A loop tryptophan, flanked by asparagines and near a hydrophobic stretch of helix, marks this site on a DRBM domain-containing protein from fabids. The binder is a nanobody.

Target sequence: MTSFLCLLPQVLFNVKHVSQSNIVELDGACYDNNWILPTYRVSPSDGGFQADVTVKGMEFECSSVGGLCSNPREARESAAAQVLAKLRSMAGQA

Starting nanobody: QVQLVESGGGLVQAGGSLRLSCAASRRAFSKYDYAWFRQAPGKEREFVAKIVKIFGGITYGDSVKGRFTISRDNAEYLVYLQMDSLKPEDTAVYYCAARNRFYLSNSPEKYDYWGQGTQVTVSS

The predicted pose of the binder on its target:
Amino acid sequence: MTSFLCLLPQVLFNVKHVSQSNIVELDGACYDNNWILPTYRVSPSDGGFQADVTVKGMEFECSSVGGLCSNPREARESAAAQVLAKLRSMAGQA
Amino acid sequence: QVQLVESGGGLVQAGGSLRLSCAASRRAFSKYDYAWFRQAPGKEREFVAKIVKIFGGITYGDSVKGRFTISRDNAEYLVYLQMDSLKPEDTAVYYCAARNRFYLSNSPEKYDYWGQGTQVTVSS
């Protein structure tokens, strides 16, 4: 039903948007600035997964470790969120 | 290569306002980080403000924070510097500058393209 309606008075979105992915957003930031795409490393950790991610810019290198997650993709999303927060802080107030 | 042309400078009384414009090359406008610098007689070139491509980040020099506002108009290929609450110590030649890569540094050496400058004079 919601797939063919242009606008509904709804409280919640029926479909999660791919654009809400931190991995996708971080890839976009790197692409737009001609940086090497992010490097992720996922490790098994205490009943779950944890990832770190590194972004290399022209005169900086930015890394973060995400939270403990139930699967590798969620671990990478968590790490990407942390690095995005650092990059926003470095870029200044929007 | 990008060409930059500043305009909007002039004489203004202390406490007054002035808006500077920097016209940039249309083709590459969205690919650059932009900054304003100023240079008073006998002084080093001072960072005033920058607006960067990544996340639309904005940074101000400590001496102008809260009084000056940088912005950009992507449709008209313009970068603005709105200067409010002007003081005599804001008197300087103001330069628009651009670079095609993101740098944390606000040093003039990191900017590859410069306009000719526009004079701002604030009288008491």
């Amino acid at each position: 039903m919601t797939s063919f309606l242009c606008l509904l008075p709804q409280v919640l979105f029926n479909v999660k948007h791919v654009s809400q992915s931190n991995i996708v957003e971080l890839d976009g930031a790197c692409y737009d600035n001609n940086w090497i795409l992010p490097t992720y490393r996922v490790s098994p950790s205490d009943g779950g997964f944890q990832a770190d991610v590194t972004v290399k810019g022209m005169e900086f290198e930015c890394s973060s470790v995400g939270g403990l997650c139930s699967n590798p993709r969620e671990a990478r999303e968590s790490a990407a969120a942390q690095v995005l927060a650092k990059l926003r802080s470095m870029a200044g107030q929007a | 290569q990008v060409q930059l042309v500043e305009s909007g400078g002039g004489l203004v009384q202390a406490g007054g306002s002035l808006r500077l414009s920097c016209a940039a090359s249309r083709r590459a406008f969205s690919k650059y980080d932009y900054a304003w610098f100023r240079q008073a007689p006998g002084k080093e070139r001072e960072f005033v403000a920058k607006i960067v491509k990544i996340f639309g980040g904005i940074t101000y020099g400590d001496s102008v924070k809260g009084r000056f506002t940088i912005s950009r108009d992507n449709a008209e290929y313009l970068v603005y510097l709105q200067m409010d609450s002007l003081k005599p110590e804001d008197t300087a030649v103001y330069y628009c500058a651009a670079r095609n890569r993101f740098y944390l540094s606000n040093s003039p050496e990191k900017y590859d393209y410069w306009g000719q400058g526009t004079q701002v004079t604030v009288s008491s």

Numbering runs sequentially along each chain, without an antibody scheme. All structures and binding outcomes here are computed, and none has been measured.

Initially, the nanobody's CDR2 and CDR3 loops meet at that tryptophan, the target's W35. Each variant makes substitutions in the nanobody and is compared with the parent sequence, the best design so far.

## Positions 57 and 100

Problem: What does G57->L + N100->T do?

Solution: It ranks far lower. G57 in CDR2 only grazes the target's A91, G92 and Q93, and N100 in CDR3 has no stable partner. The variant cannot be placed confidently, so its contacts are unknown.

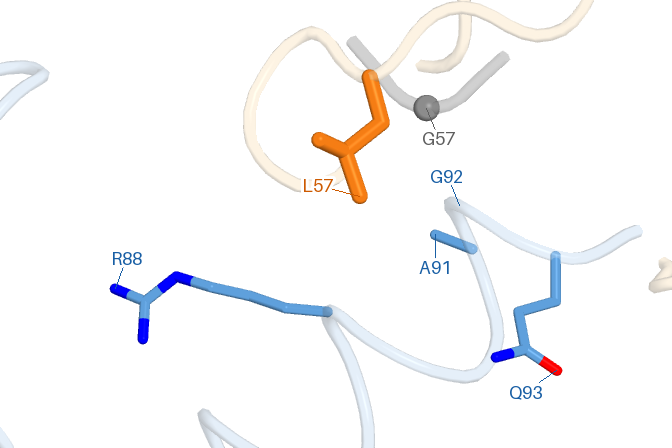
G57->L near the target's A91, G92 and Q93, with the old side chain gray, the new one orange and target residues blue. Only one of the repeated predictions is pictured each time, with dashes for its possible hydrogen bonds; the description keeps to bonds found in a majority of the models.

## Position 57 alone

Problem: How does G57->L fare by itself?

Solution: It too is a much poorer predicted binder, with no reliable placement. Leucine may need more room or backbone freedom than this version of the loop allows.

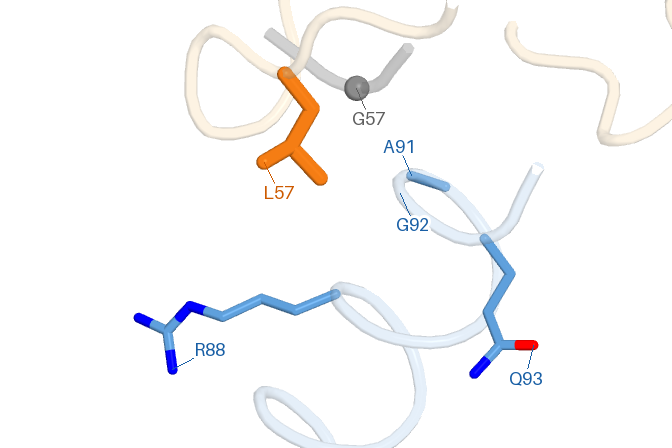
G57->L beside the target's R88, A91, G92 and Q93.

## A charge at 102

Problem: What follows from F102->E in CDR3?

Solution: The modelled interface deteriorates sharply. F102 nestles against the target's W35, F60 and A91. The variant's placement is uncertain, but burying a carboxylate in that hydrophobic patch is probably costly.

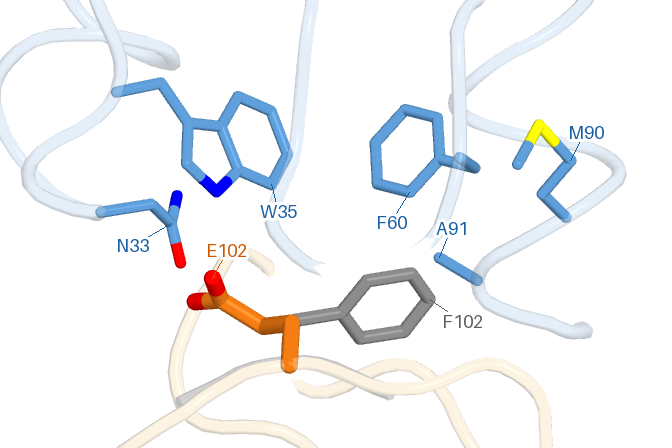
F102->E overlaid on the parent's pose, near the target's W35, F60 and A91.

## Positions 55 and 58

Problem: How does F55->L + I58->T compare?

Solution: It ranks worse. F55 lies against the target's helical L84, L87 and R88, while I58 forms a backbone hydrogen bond with the target's Q93. Leucine may cover the helix less well, but the variant lacks a dependable model and neither substitution is isolated.

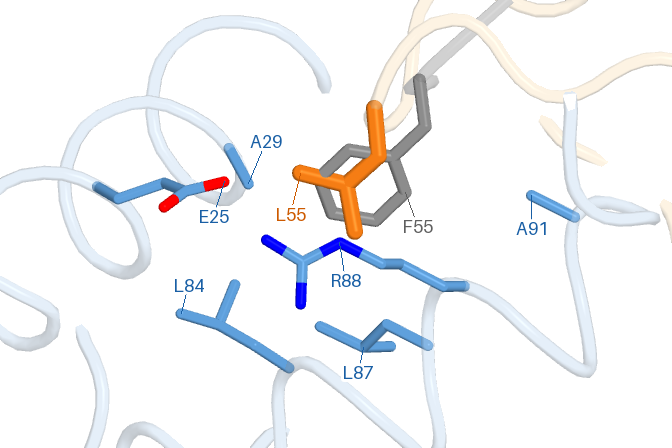
F55->L by the target's L84, L87 and R88.

## Threonine at 101

Problem: What is the effect of R101->T?

Solution: It is predicted to be beneficial and becomes the parent sequence. Arginine rests on the target's M58. Threonine keeps that contact, fits against N33, and hydrogen-bonds to W35 and the N33 backbone, suggesting that a short polar side chain suits this spot. In CDR2, I54 gains the target's A29 and L87, and F55 gains E25.

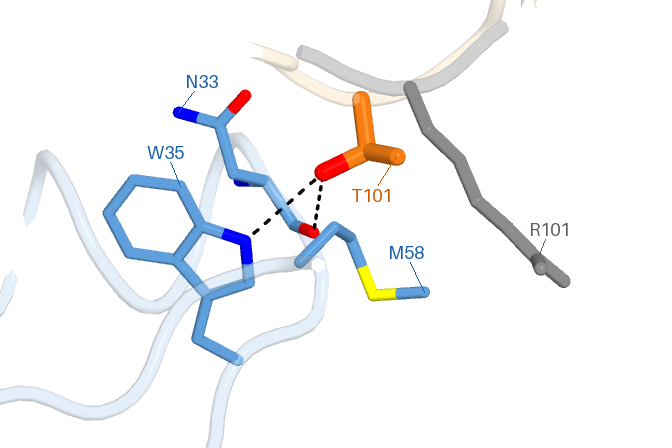
R101->T among the target's N33, W35 and M58.

## Positions 54 and 58

Problem: Where does I54->L + I58->Q rank?

Solution: It ranks higher, and both substitutions are carried forward. I54 touches the target's A29, W35 and L87, whereas leucine leans on A91. Glutamine preserves the backbone hydrogen bond to the target's Q93. These contacts do not explain the gain or show which substitution earns it.

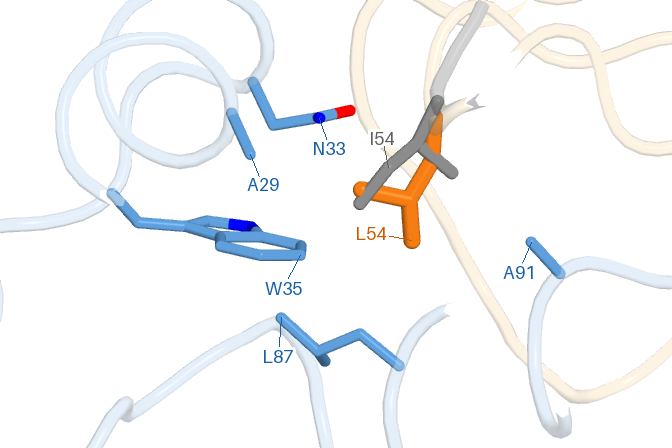
I54->L with the target's A29, W35, L87 and A91.

## Isoleucine at 102

Problem: What happens with F102->I?

Solution: The variant is a far poorer predicted binder. F102 now contacts the target's W35, F60, M90 and A91, and its backbone hydrogen-bonds to N33. Isoleucine yields no trustworthy placement, suggesting that hydrophobicity alone cannot replace the flat ring.

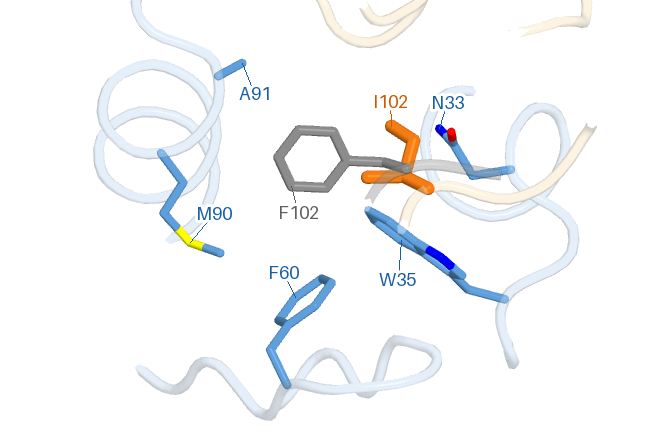
F102->I near the target's W35, F60, M90 and A91.

## Proline at 104

Problem: How does CDR3 respond to L104->P?

Solution: The substitution is predicted to be roughly neutral and is not kept. Leucine touches the target's M90, and proline touches both M90 and F60, while the nanobody's V52 picks up A91. Extra contacts need not raise the ranking.

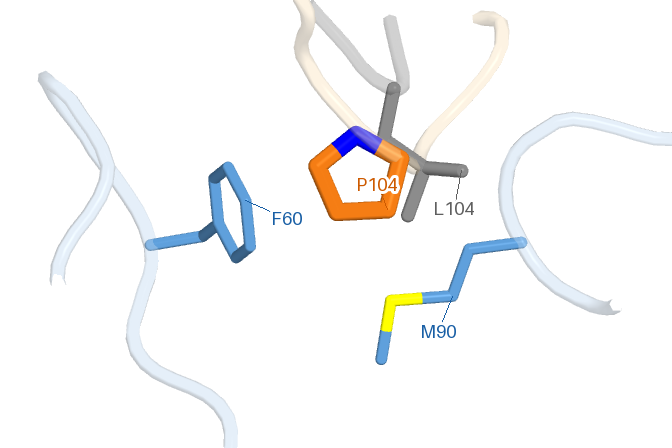
L104->P beside the target's F60 and M90.

## Positions 57 and 100 revisited

Problem: What does G57->L + N100->T do in the current parent sequence?

Solution: The modelled interface improves, and both substitutions stay. L57 settles onto the target's A91, which glycine only brushed. T100 gives up asparagine's backbone hydrogen bond to the target's N34 and merely skims D32 through N34.

Nearby, the nanobody's T59 gains the target's G92, L104 gains F60, and N106 hydrogen-bonds to the A94 backbone. L54 loses A91, F102 loses M90, and Q58 loses its bond to Q93. This pair ranked far lower before, so the intervening substitutions at 54, 58 and 101 presumably help accommodate it.

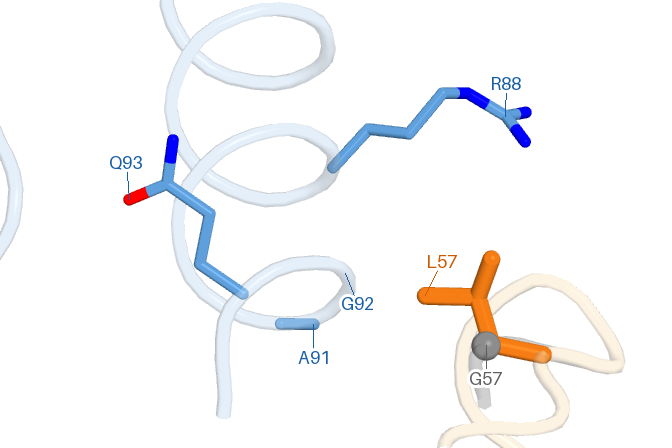
G57->L alongside the target's R88, A91, G92 and Q93.

## Positions 55 and 104

Problem: What comes of F55->L + L104->Y?

Solution: It ranks much worse. F55 covers the target's L84, L87 and R88, and L104 sits against F60 and M90. Shrinking the first or enlarging the second could spoil the fit, but the variant's placement is too uncertain to tell.

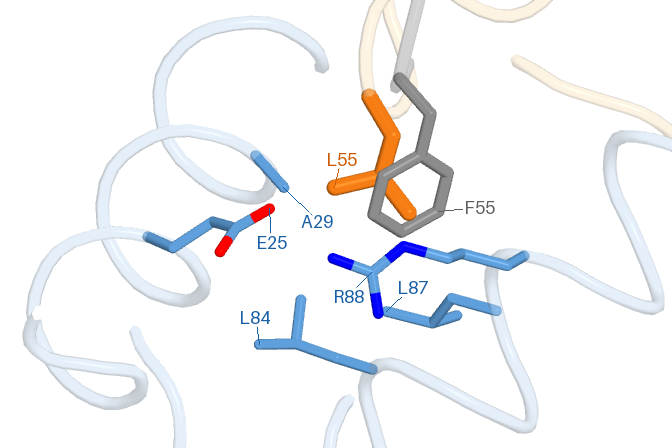
F55->L near the target's L84, L87 and R88.

## Positions 53 and 104

Problem: How does K53->L + L104->V perform?

Solution: It is predicted to be strongly deleterious. K53 in CDR2 hydrogen-bonds to the target's D32 backbone, which a leucine side chain cannot do. V104 keeps the target's M90 and adds a backbone hydrogen bond to E59, but loses F60. F102 also loses F60, and the nanobody's K110 loses its salt bridge with E59. New CDR2 contacts with the target's A91, Q93 and A94 apparently do not compensate.

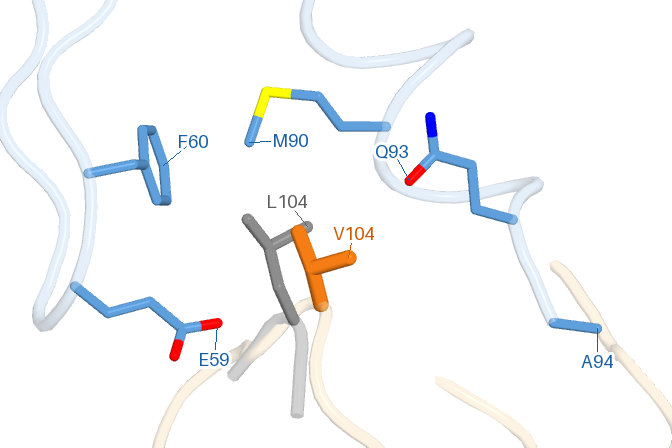
L104->V with the target's E59, F60 and M90.

## Methionine at 102

Problem: What does F102->M change?

Solution: The variant ranks far lower. Methionine retains phenylalanine's contacts with the target's W35, F60 and A91, and the backbone hydrogen bond to N33. The target's A94 trades a hydrogen bond from N106 for contact with T59. That hardly explains so large a drop, though a flexible chain may fit less snugly than a ring.

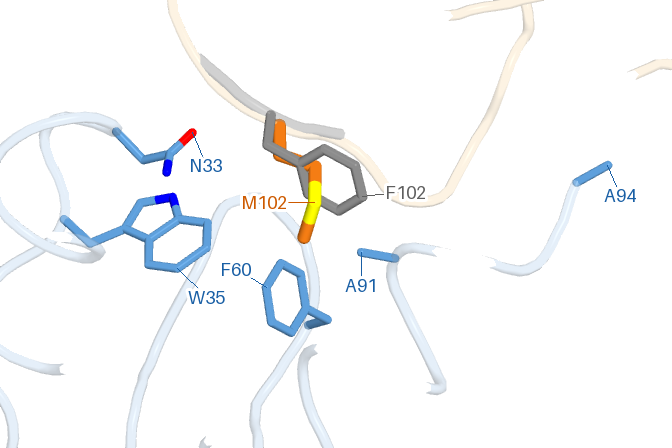
F102->M among the target's N33, W35, F60 and A91.

## Positions 57 and 102

Problem: And what about L57->I + F102->M?

Solution: It is a poorer predicted binder than the parent sequence. M102 again keeps phenylalanine's partners, and N106 again loses its hydrogen bond. I57 reaches the target's R88 as well as A91, while the nanobody's F47, K50 and L54 gain A94, Q93 and A29, respectively. The drop is smaller than with F102->M alone, so isoleucine may offset some of the cost.

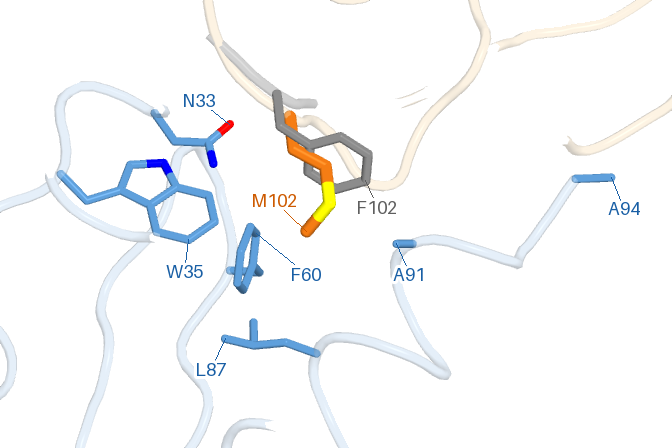
F102->M beside the target's W35, F60, L87 and A91.

## Positions 101 and 104

Problem: What results from T101->A + L104->S?

Solution: The modelled interface deteriorates greatly, leaving no credible placement. Alanine lacks the hydroxyl that suits T101 to the target's N33 and W35, and serine offers little hydrophobic surface to F60 and M90. Either loss could be responsible.

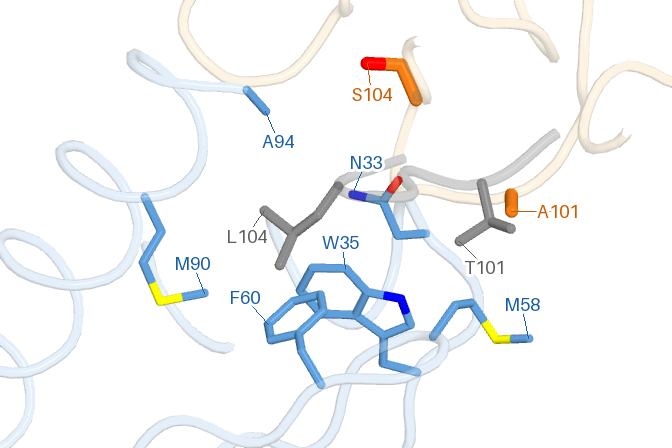
T101->A + L104->S overlaid on the parent's pose, near the target's N33, W35, F60 and M90.

## Leucine at 101

Problem: How does T101->L compare?

Solution: It ranks far worse. Leucine still touches the target's M58 but loses the hydrogen bonds to N33 and W35. F102 and N106 lose their hydrogen bonds too, although L104 gains a backbone bond to the target's E59. Threonine's small size and hydroxyl probably help position the surrounding loop.

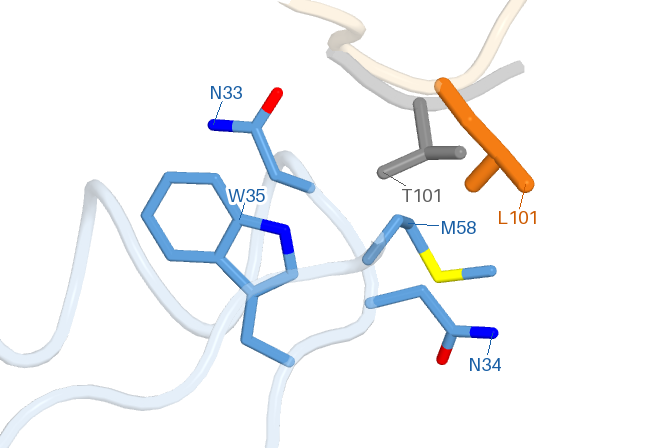
T101->L by the target's N33, W35 and M58.

## Positions 102 and 104

Problem: What is the outcome of F102->E + L104->I?

Solution: It is a much poorer predicted binder and cannot be positioned reliably. In the parent sequence, F102 covers the target's W35, F60 and A91, and L104 covers F60 and M90. Glutamate alone was very costly earlier, so this says little about isoleucine.

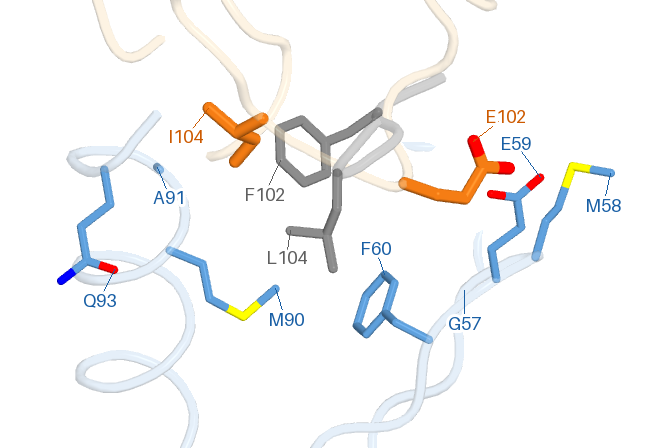
F102->E + L104->I near the target's F60, M90 and A91.

## What the target wants

The best design carries I54->L + G57->L + I58->Q + N100->T + R101->T. It ranks far higher than the start, and its interface is predicted with confidence.

Final nanobody: QVQLVESGGGLVQAGGSLRLSCAASRRAFSKYDYAWFRQAPGKEREFVAKIVKLFGLQTYGDSVKGRFTISRDNAEYLVYLQMDSLKPEDTAVYYCAARTTFYLSNSPEKYDYWGQGTQVTVSS

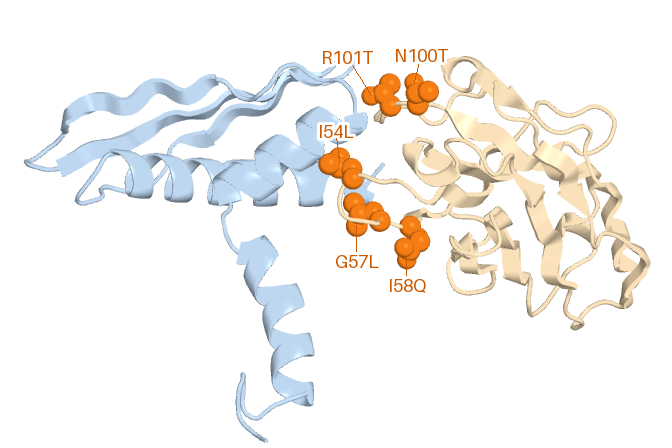
The final complex, with the target pale blue, the nanobody pale orange and side chains that differ from the start as orange spheres.

In CDR3, the predictions favor a small hydrogen-bonding threonine at 101, facing the target's N33 and W35, and phenylalanine at 102, against W35, F60 and A91. Leucine or proline at 104 suits the target's F60 and M90. The nanobody's Y103 and K110 add packing and a salt bridge at the target's E59, though neither was varied.

In CDR2, they favor hydrophobic side chains: L54 at the target's W35, F55 along L84, L87 and R88, and L57 on A91, provided the surrounding loops accommodate it. K53 supplies a hydrogen bond to the target's D32 backbone. The evidence for 53, 54 and 55 comes only from paired substitutions.

The predictions argue against long or purely hydrophobic side chains at 101, charged or aliphatic replacements at 102, and assuming that a substitution behaves the same way in every parent sequence.